# Nanobody variants against an alphaproteobacterial response regulatory domain

The target was a response regulatory domain-containing protein from Alphaproteobacteria.

Target sequence: MPKTIMLVEDELLVAFDVQDIIEAQGFSVDGPYISVKDAVAAVTAQLPSCAVLDVRLQDGEVFPAADLLEKAGVPIIFHSGHADASDLKRRYSKAAVCEKPCSPAALRDTILELLAE

Starting nanobody, numbered sequentially along the chain: AVQLQASGGGFVQPGGSLRLSCAASGFTVSDASMGWFRQAPGKEREFVSYITYINGRTYYEDSVKGRFTISRDNSKNTVYLQMNSLRAEDTATYYCAARAEIYSYSGDYYELYWGQGTQVTVSS

This is the structural model for those sequences.
């Protein structure tokens, strides 16, 4: 069974490109979810093997969903701007942050590293 | 410099077909995700179709699914939009856009480059 990676991203073309990166590695995508509300519902319904989260969404910051994932032991990758990295790592000490420029190769490598743990 | 030149627009009766072309220079189309957008008078620019660079996965706005096909010809450095079963509501200026992997982010991971538009008019 291919592992499922949750994707939370409200920018349409960003979501398509990130989904392409994930699926190129043979994983399935759960999402993309464009809101904090839908992301929380999805985590509550089914846990992914890993989650790729944008910090800021149309209805707020992703942290309610991230808190659920961290509590469940699901690896998190934040796909966010550089200014957020130290705060994110302080709040989520085991999460990875793919800072700008976050290349397709960097995101791929981060996913593979987290799933190997 | 990155440049995109959209062409192939015109006048067509409902049910007809057109093929739009987006010729790229300054980058290789196989290194970029490419898309088509359209803007009708008095409306906002809307997504039509997208093709991703890694797997060439295609995406379509719901109203054009089954009628429009995006494709890529690497030998001509060109992306196409084949538009079949055209309807009056497809009348718009069509724009192609690219996200070239070789560009660093200017405070944004996914910067888009836009071409000039080509007019598609569907009328009886």
């Amino acid at each position: 069974m291919p592992k499922t990676i949750m994707l939370v991203e409200d920018e349409l073309l960003v979501a398509f490109d990130v989904q392409d990166i994930i699926e190129a590695q043979g994983f399935s995508v759960d999402g993309p979810y464009i809101s904090v509300k839908d992301a929380v519902a999805a985590v509550t319904a089914q846990l992914p093997s890993c989650a790729v989260l944008d910090v800021r969404l149309q209805d707020g910051e992703v942290f309610p969903a991230a808190d659920l994932l961290e509590k469940a032991g699901v690896p998190i990758i934040f796909h966010s701007g550089h200014a957020d990295a130290s705060d994110l790592k302080r709040r989520y000490s085991k999460a990875a942050v793919c800072e700008k420029p976050c290349s397709p190769a960097a995101l791929r490598d981060t996913i593979l590293e987290l799933l190997a743990e | 410099a990155v440049q995109l030149q959209a062409s192939g627009g015109g006048f067509v009766q409902p049910g007809g077909s057109l093929r739009l072309s987006c010729a790229a220079s300054g980058f290789t189309v196989s290194d970029a995700s490419m898309g088509w957008f359209r803007q009708a008078p008095g409306k906002e620019r809307e997504f039509v179709s997208y093709i991703t660079y890694i797997n060439g996965r295609t995406y379509y706005e719901d109203s054009v699914k089954g009628r429009f096909t995006i494709s890529r010809d690497n030998s001509k450095n060109t992306v196409y939009l084949q538009m079949n079963s055209l309807r009056a509501e497809d009348t718009a200026t069509y724009y192609c856009a690219a996200r070239a992997e070789i560009y660093s982010y200017s405070g944004d991971y996914y910067e888009l480059y836009w071409g000039q538009g080509t007019q598609v008019t569907v009328s009886s």

All structures and outcomes here were computed rather than measured, so experiments might show different effects on binding.

## Asn55Thr

The Asn55Thr mutant, in CDR2, scored above the starting design and became the reference. Threonine kept both the backbone and side-chain hydrogen bonds to target Asp20 and added packing against target Ala24. Its methyl group probably suited that small nonpolar patch of helix.

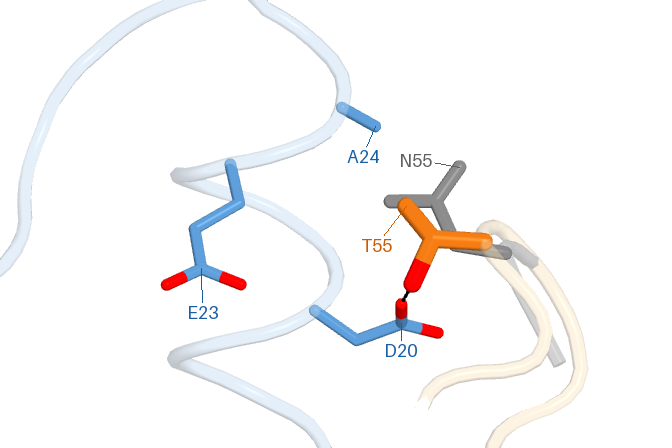
Asn55Thr, with the old side chain in gray, the new one in orange and target Asp20, Glu23 and Ala24 in blue. Throughout, dashed lines are the polar contacts of just the one model drawn; only those that persist from model to model count as bonds in the text.

## Tyr50Ile

Tyr50Ile, also in CDR2, was predicted to destabilize the complex. Tyrosine had rested against target Leu13, Phe16 and Asp17 and hydrogen-bonded to the aspartate. Isoleucine reached only the hydrophobic Leu12, Leu13 and Phe16. The nanobody also moved, and its Ile54 lost a backbone hydrogen bond to target Asp20.

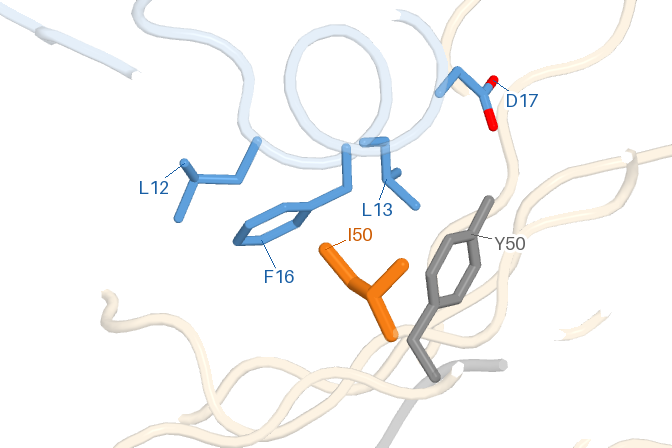
Tyr50Ile beside target Leu12, Leu13, Phe16 and Asp17.

## Tyr59Gly

The CDR2 replacement Tyr59Gly was expected to reduce affinity greatly. The tyrosine ring had lain against target Phe16, a contact glycine could not supply. In the altered pose, binder Phe47 and Tyr50 left target Leu13, and Tyr50 lost its bond to target Asp17, suggesting that Tyr59 helped seat its neighbours.

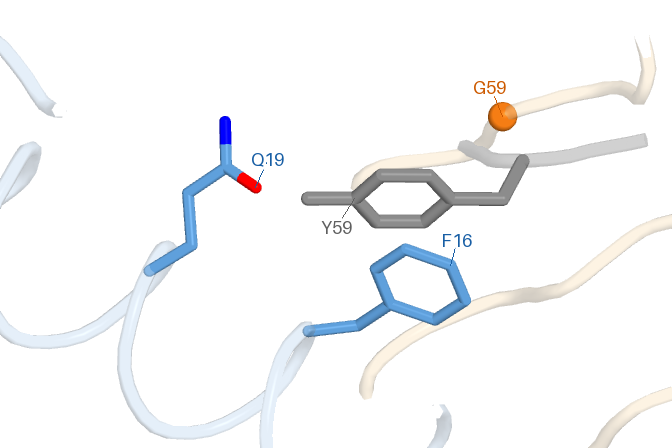
Tyr59Gly with target Phe16 and Gln19.

## Glu101Leu

Glu101Leu, in CDR3, was predicted to stabilize the complex and joined Thr55 in the reference. Glutamate had touched target Pro104, whereas leucine made no consistent contact, and binder Tyr110 came away from target Val14. These contacts did not explain the gain, although shedding a negative charge may have helped against an acidic target surface.

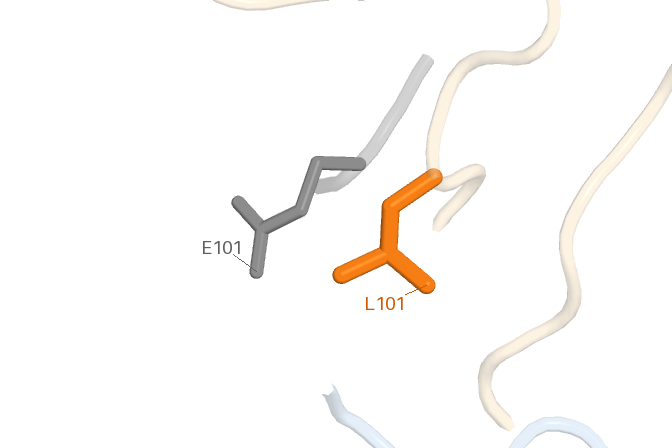
Glu101Leu, with the previous binder superimposed on the new pose.

## Arg57Tyr

With Arg57Tyr in CDR2, the mutant scored about level with the reference, and arginine was retained. Its salt bridge to target Glu23 disappeared in the mutant, and tyrosine found no lasting partner. That ion pair apparently contributed little, as is common when water competes for the charges.

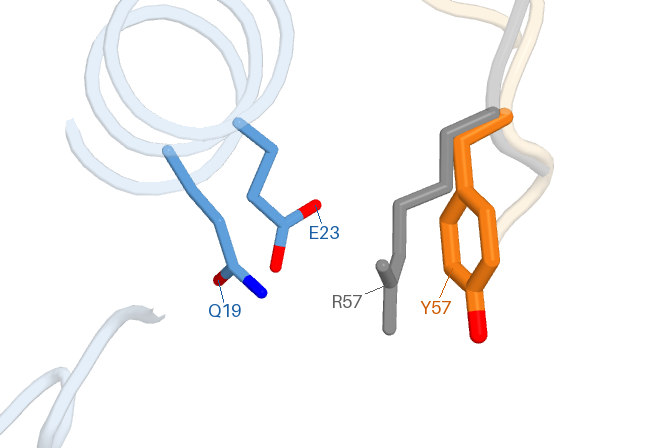
Arg57Tyr near target Gln19 and Glu23.

## Tyr110Phe

Tyr110Phe, in CDR3, left predicted affinity essentially unchanged and was not adopted. Tyrosine had contacted target Pro101 and Pro104. Phenylalanine met Asp17 and Pro104, and binder Leu101 also reached Pro104. The hydroxyl seemed dispensable while a ring remained.

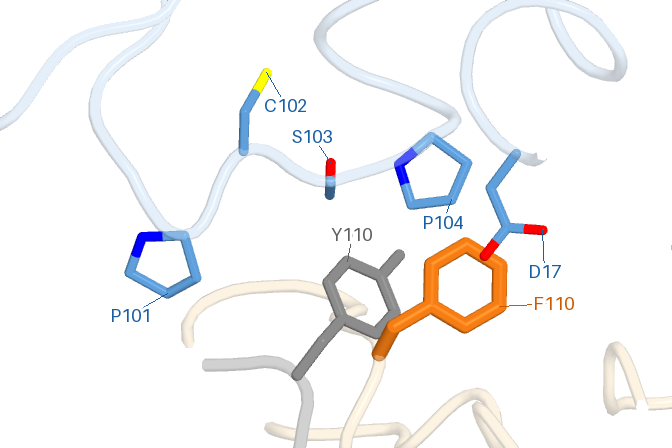
Tyr110Phe with target Asp17 and the stretch from Pro101 to Pro104.

## Tyr50Phe

The Tyr50Phe mutant scored below the reference. Its ring still lay against target Leu13 and Phe16, but both the packing and the hydrogen bond with Asp17 were gone. Because this replacement removed only the hydroxyl, it pointed to that bond as a useful part of tyrosine's role.

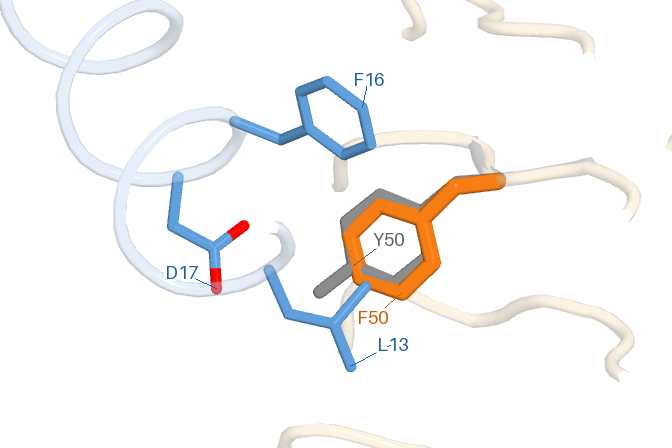
Tyr50Phe alongside target Leu13, Phe16 and Asp17.

## Tyr109Met

In CDR3, Tyr109Met was expected to reduce affinity. Methionine traded tyrosine's contact with target Pro101 for His79, Lys100 and Cys102, while target Val14 lost binder Arg99 and gained binder Tyr110. An aromatic ring against proline may have been worth more than the wider reach of a flexible chain.

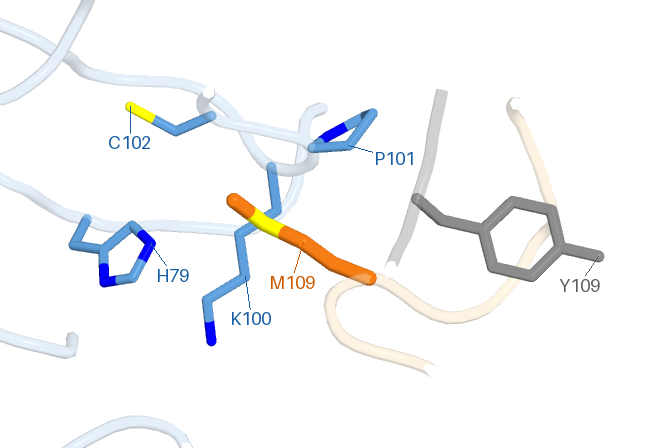
Tyr109Met among target His79, Lys100, Pro101 and Cys102.

## Tyr110Arg

Tyr110Arg was predicted to destabilize the complex. Arginine gave up the packing against target Pro101 and Pro104 without settling elsewhere. The pose changed, and binder Arg99 lost contact with target Val14. Since phenylalanine had been tolerated, this position appeared to favor an uncharged ring.

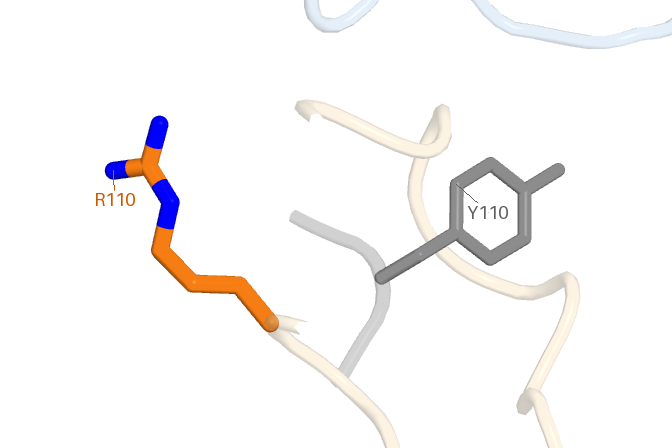
Tyr110Arg, with the previous binder overlaid on the new pose.

## Thr52Ser

The Thr52Ser mutant, in CDR2, scored far below the reference. Threonine had packed against target Phe16 and Asp20 and hydrogen-bonded to the latter. The mutant could not be placed reliably on the target, so its contacts were unknown. Serine retains a hydroxyl, which suggested that threonine's methyl mattered for packing or for orienting that group.

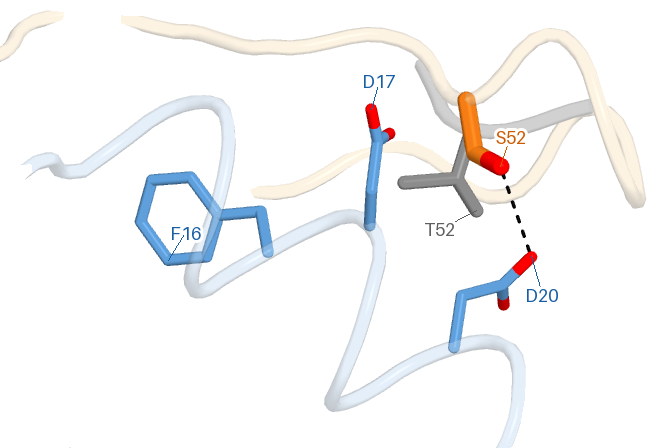
Thr52Ser with target Phe16, Asp17 and Asp20.

## Tyr50Met

Tyr50Met was expected to reduce affinity sharply. Methionine kept contact with target Leu13 and Phe16 but, like isoleucine and phenylalanine, lost the bond to Asp17. Binder Phe47, Thr52 and Ile54 also lost packing along that helix, perhaps explaining the larger penalty. New contacts, including a hydrogen bond from binder Tyr110 to target Asp17, did not compensate.

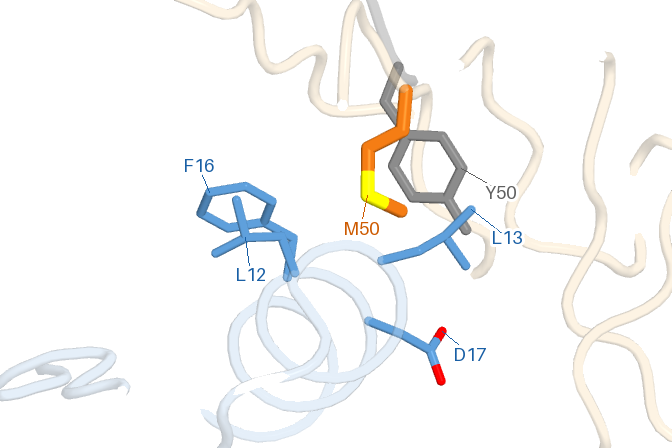
Tyr50Met next to target Leu12, Leu13, Phe16 and Asp17.

## Thr55Ser

With Thr55Ser, the nanobody scored below the reference. Serine preserved the hydrogen bonds to target Asp20 but no longer packed against Asp20 or Ala24, and binder Ile54 lost its own packing against Asp20. As in the comparison with asparagine, threonine's methyl seemed to make the difference.

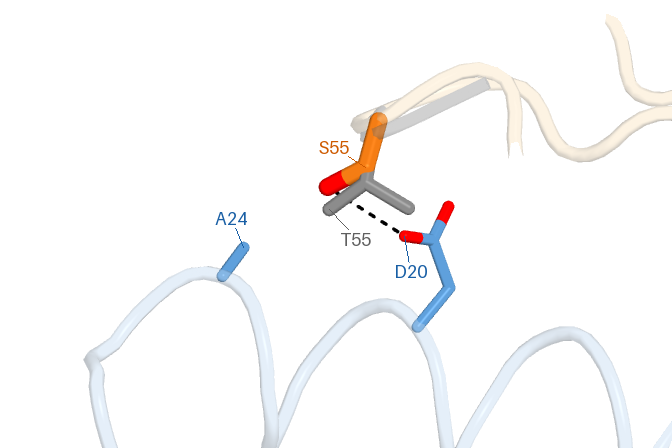
Thr55Ser beside target Asp20 and Ala24.

## Tyr53Arg

Tyr53Arg, in CDR2, was predicted to stabilize the complex substantially and was carried into the reference. Tyrosine had only grazed target Asp20 and Pro104, whereas arginine formed a backbone hydrogen bond to Asp20. In CDR3, Asp108 gained hydrogen bonds to target Ser103 and Leu101 reached target Pro104, although binder Thr55 lost its packing against Asp20. No salt bridge from the new arginine appeared, so the benefit may have come from longer-range attraction to the acidic helix and a better-seated CDR3.

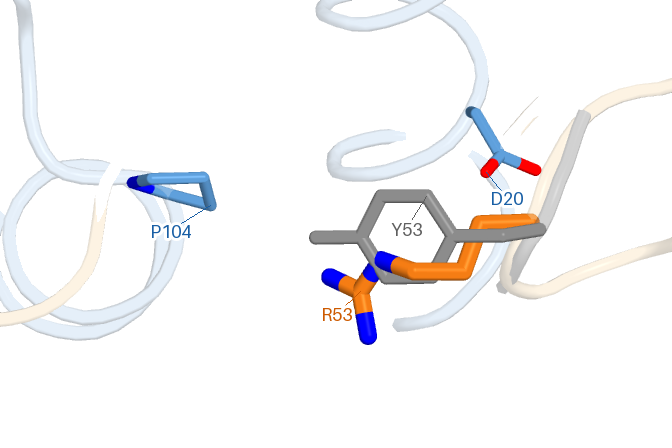
Tyr53Arg with target Asp20 and Pro104.

## Thr55Asp

Thr55Asp scored far below the new reference. Threonine had hydrogen-bonded to target Asp20 and leaned against Glu23 and Ala24, but no dependable arrangement of the complex emerged with aspartate. Repulsion from the target's nearby carboxylates was a plausible cause.

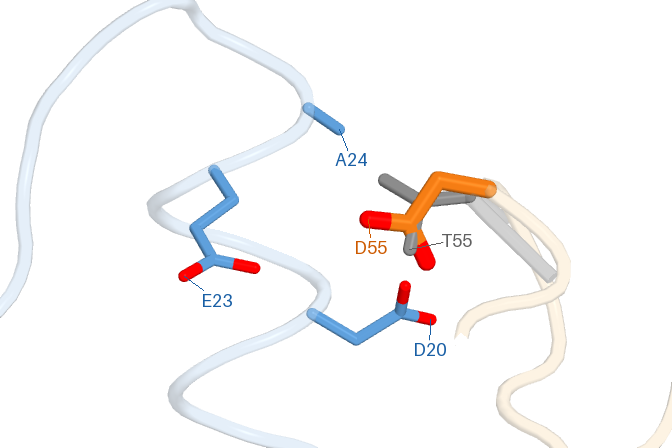
Thr55Asp superimposed on the earlier design's pose, with target Asp20, Glu23 and Ala24.

## Arg53Glu

The charge reversal Arg53Glu was predicted to destabilize the complex severely. The backbone bond to target Asp20 survived, but the nanobody shifted and its Asp108 lost hydrogen bonds to target Ser103 and Ala105. Arginine's advantage therefore seemed to lie in its side chain, probably its charge, more than in the backbone bond.

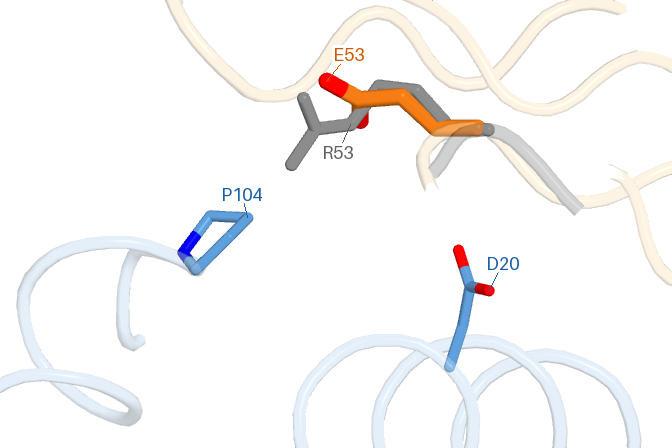
Arg53Glu near target Asp20 and Pro104.

## Asn55Thr, Glu101Leu and Tyr53Arg together

The best design carried these three replacements and scored far above the start, with a confidently predicted interface.

Final sequence: AVQLQASGGGFVQPGGSLRLSCAASGFTVSDASMGWFRQAPGKEREFVSYITRITGRTYYEDSVKGRFTISRDNSKNTVYLQMNSLRAEDTATYYCAARALIYSYSGDYYELYWGQGTQVTVSS

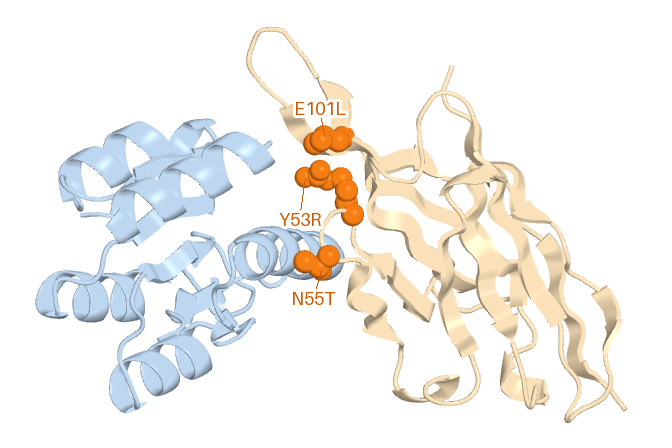
The final complex, with the target in pale blue, the nanobody in pale orange and the replaced side chains Arg53, Thr55 and Leu101 as orange spheres.

The predictions favored a binder that covered the hydrophobic Leu12, Leu13 and Phe16 of the target helix while hydrogen-bonding to its Asp17 and Asp20. Binder position 50 called for tyrosine, with both ring and hydroxyl, and Tyr59 supplied further packing against target Phe16. At binder positions 52 and 55, threonine combined a bond to Asp20 with close packing. Framework Phe37 and Phe47 covered target Leu13, and binder Ser33 and Arg99 engaged target Asp17, though none of these was varied.

Elsewhere on the binder, the predictions favored a positive side chain at 53, leucine over glutamate at 101, and aromatic rings at 109 and 110 near the target's prolines, with Asp108 bonded to target Ser103 and Ala105. The Arg57 salt bridge and the Tyr110 hydroxyl appeared optional. The changes to avoid were acidic residues at 53 or 55, trimming either threonine to serine, losing the hydroxyl at 50, and removing the rings at 59, 109 or 110.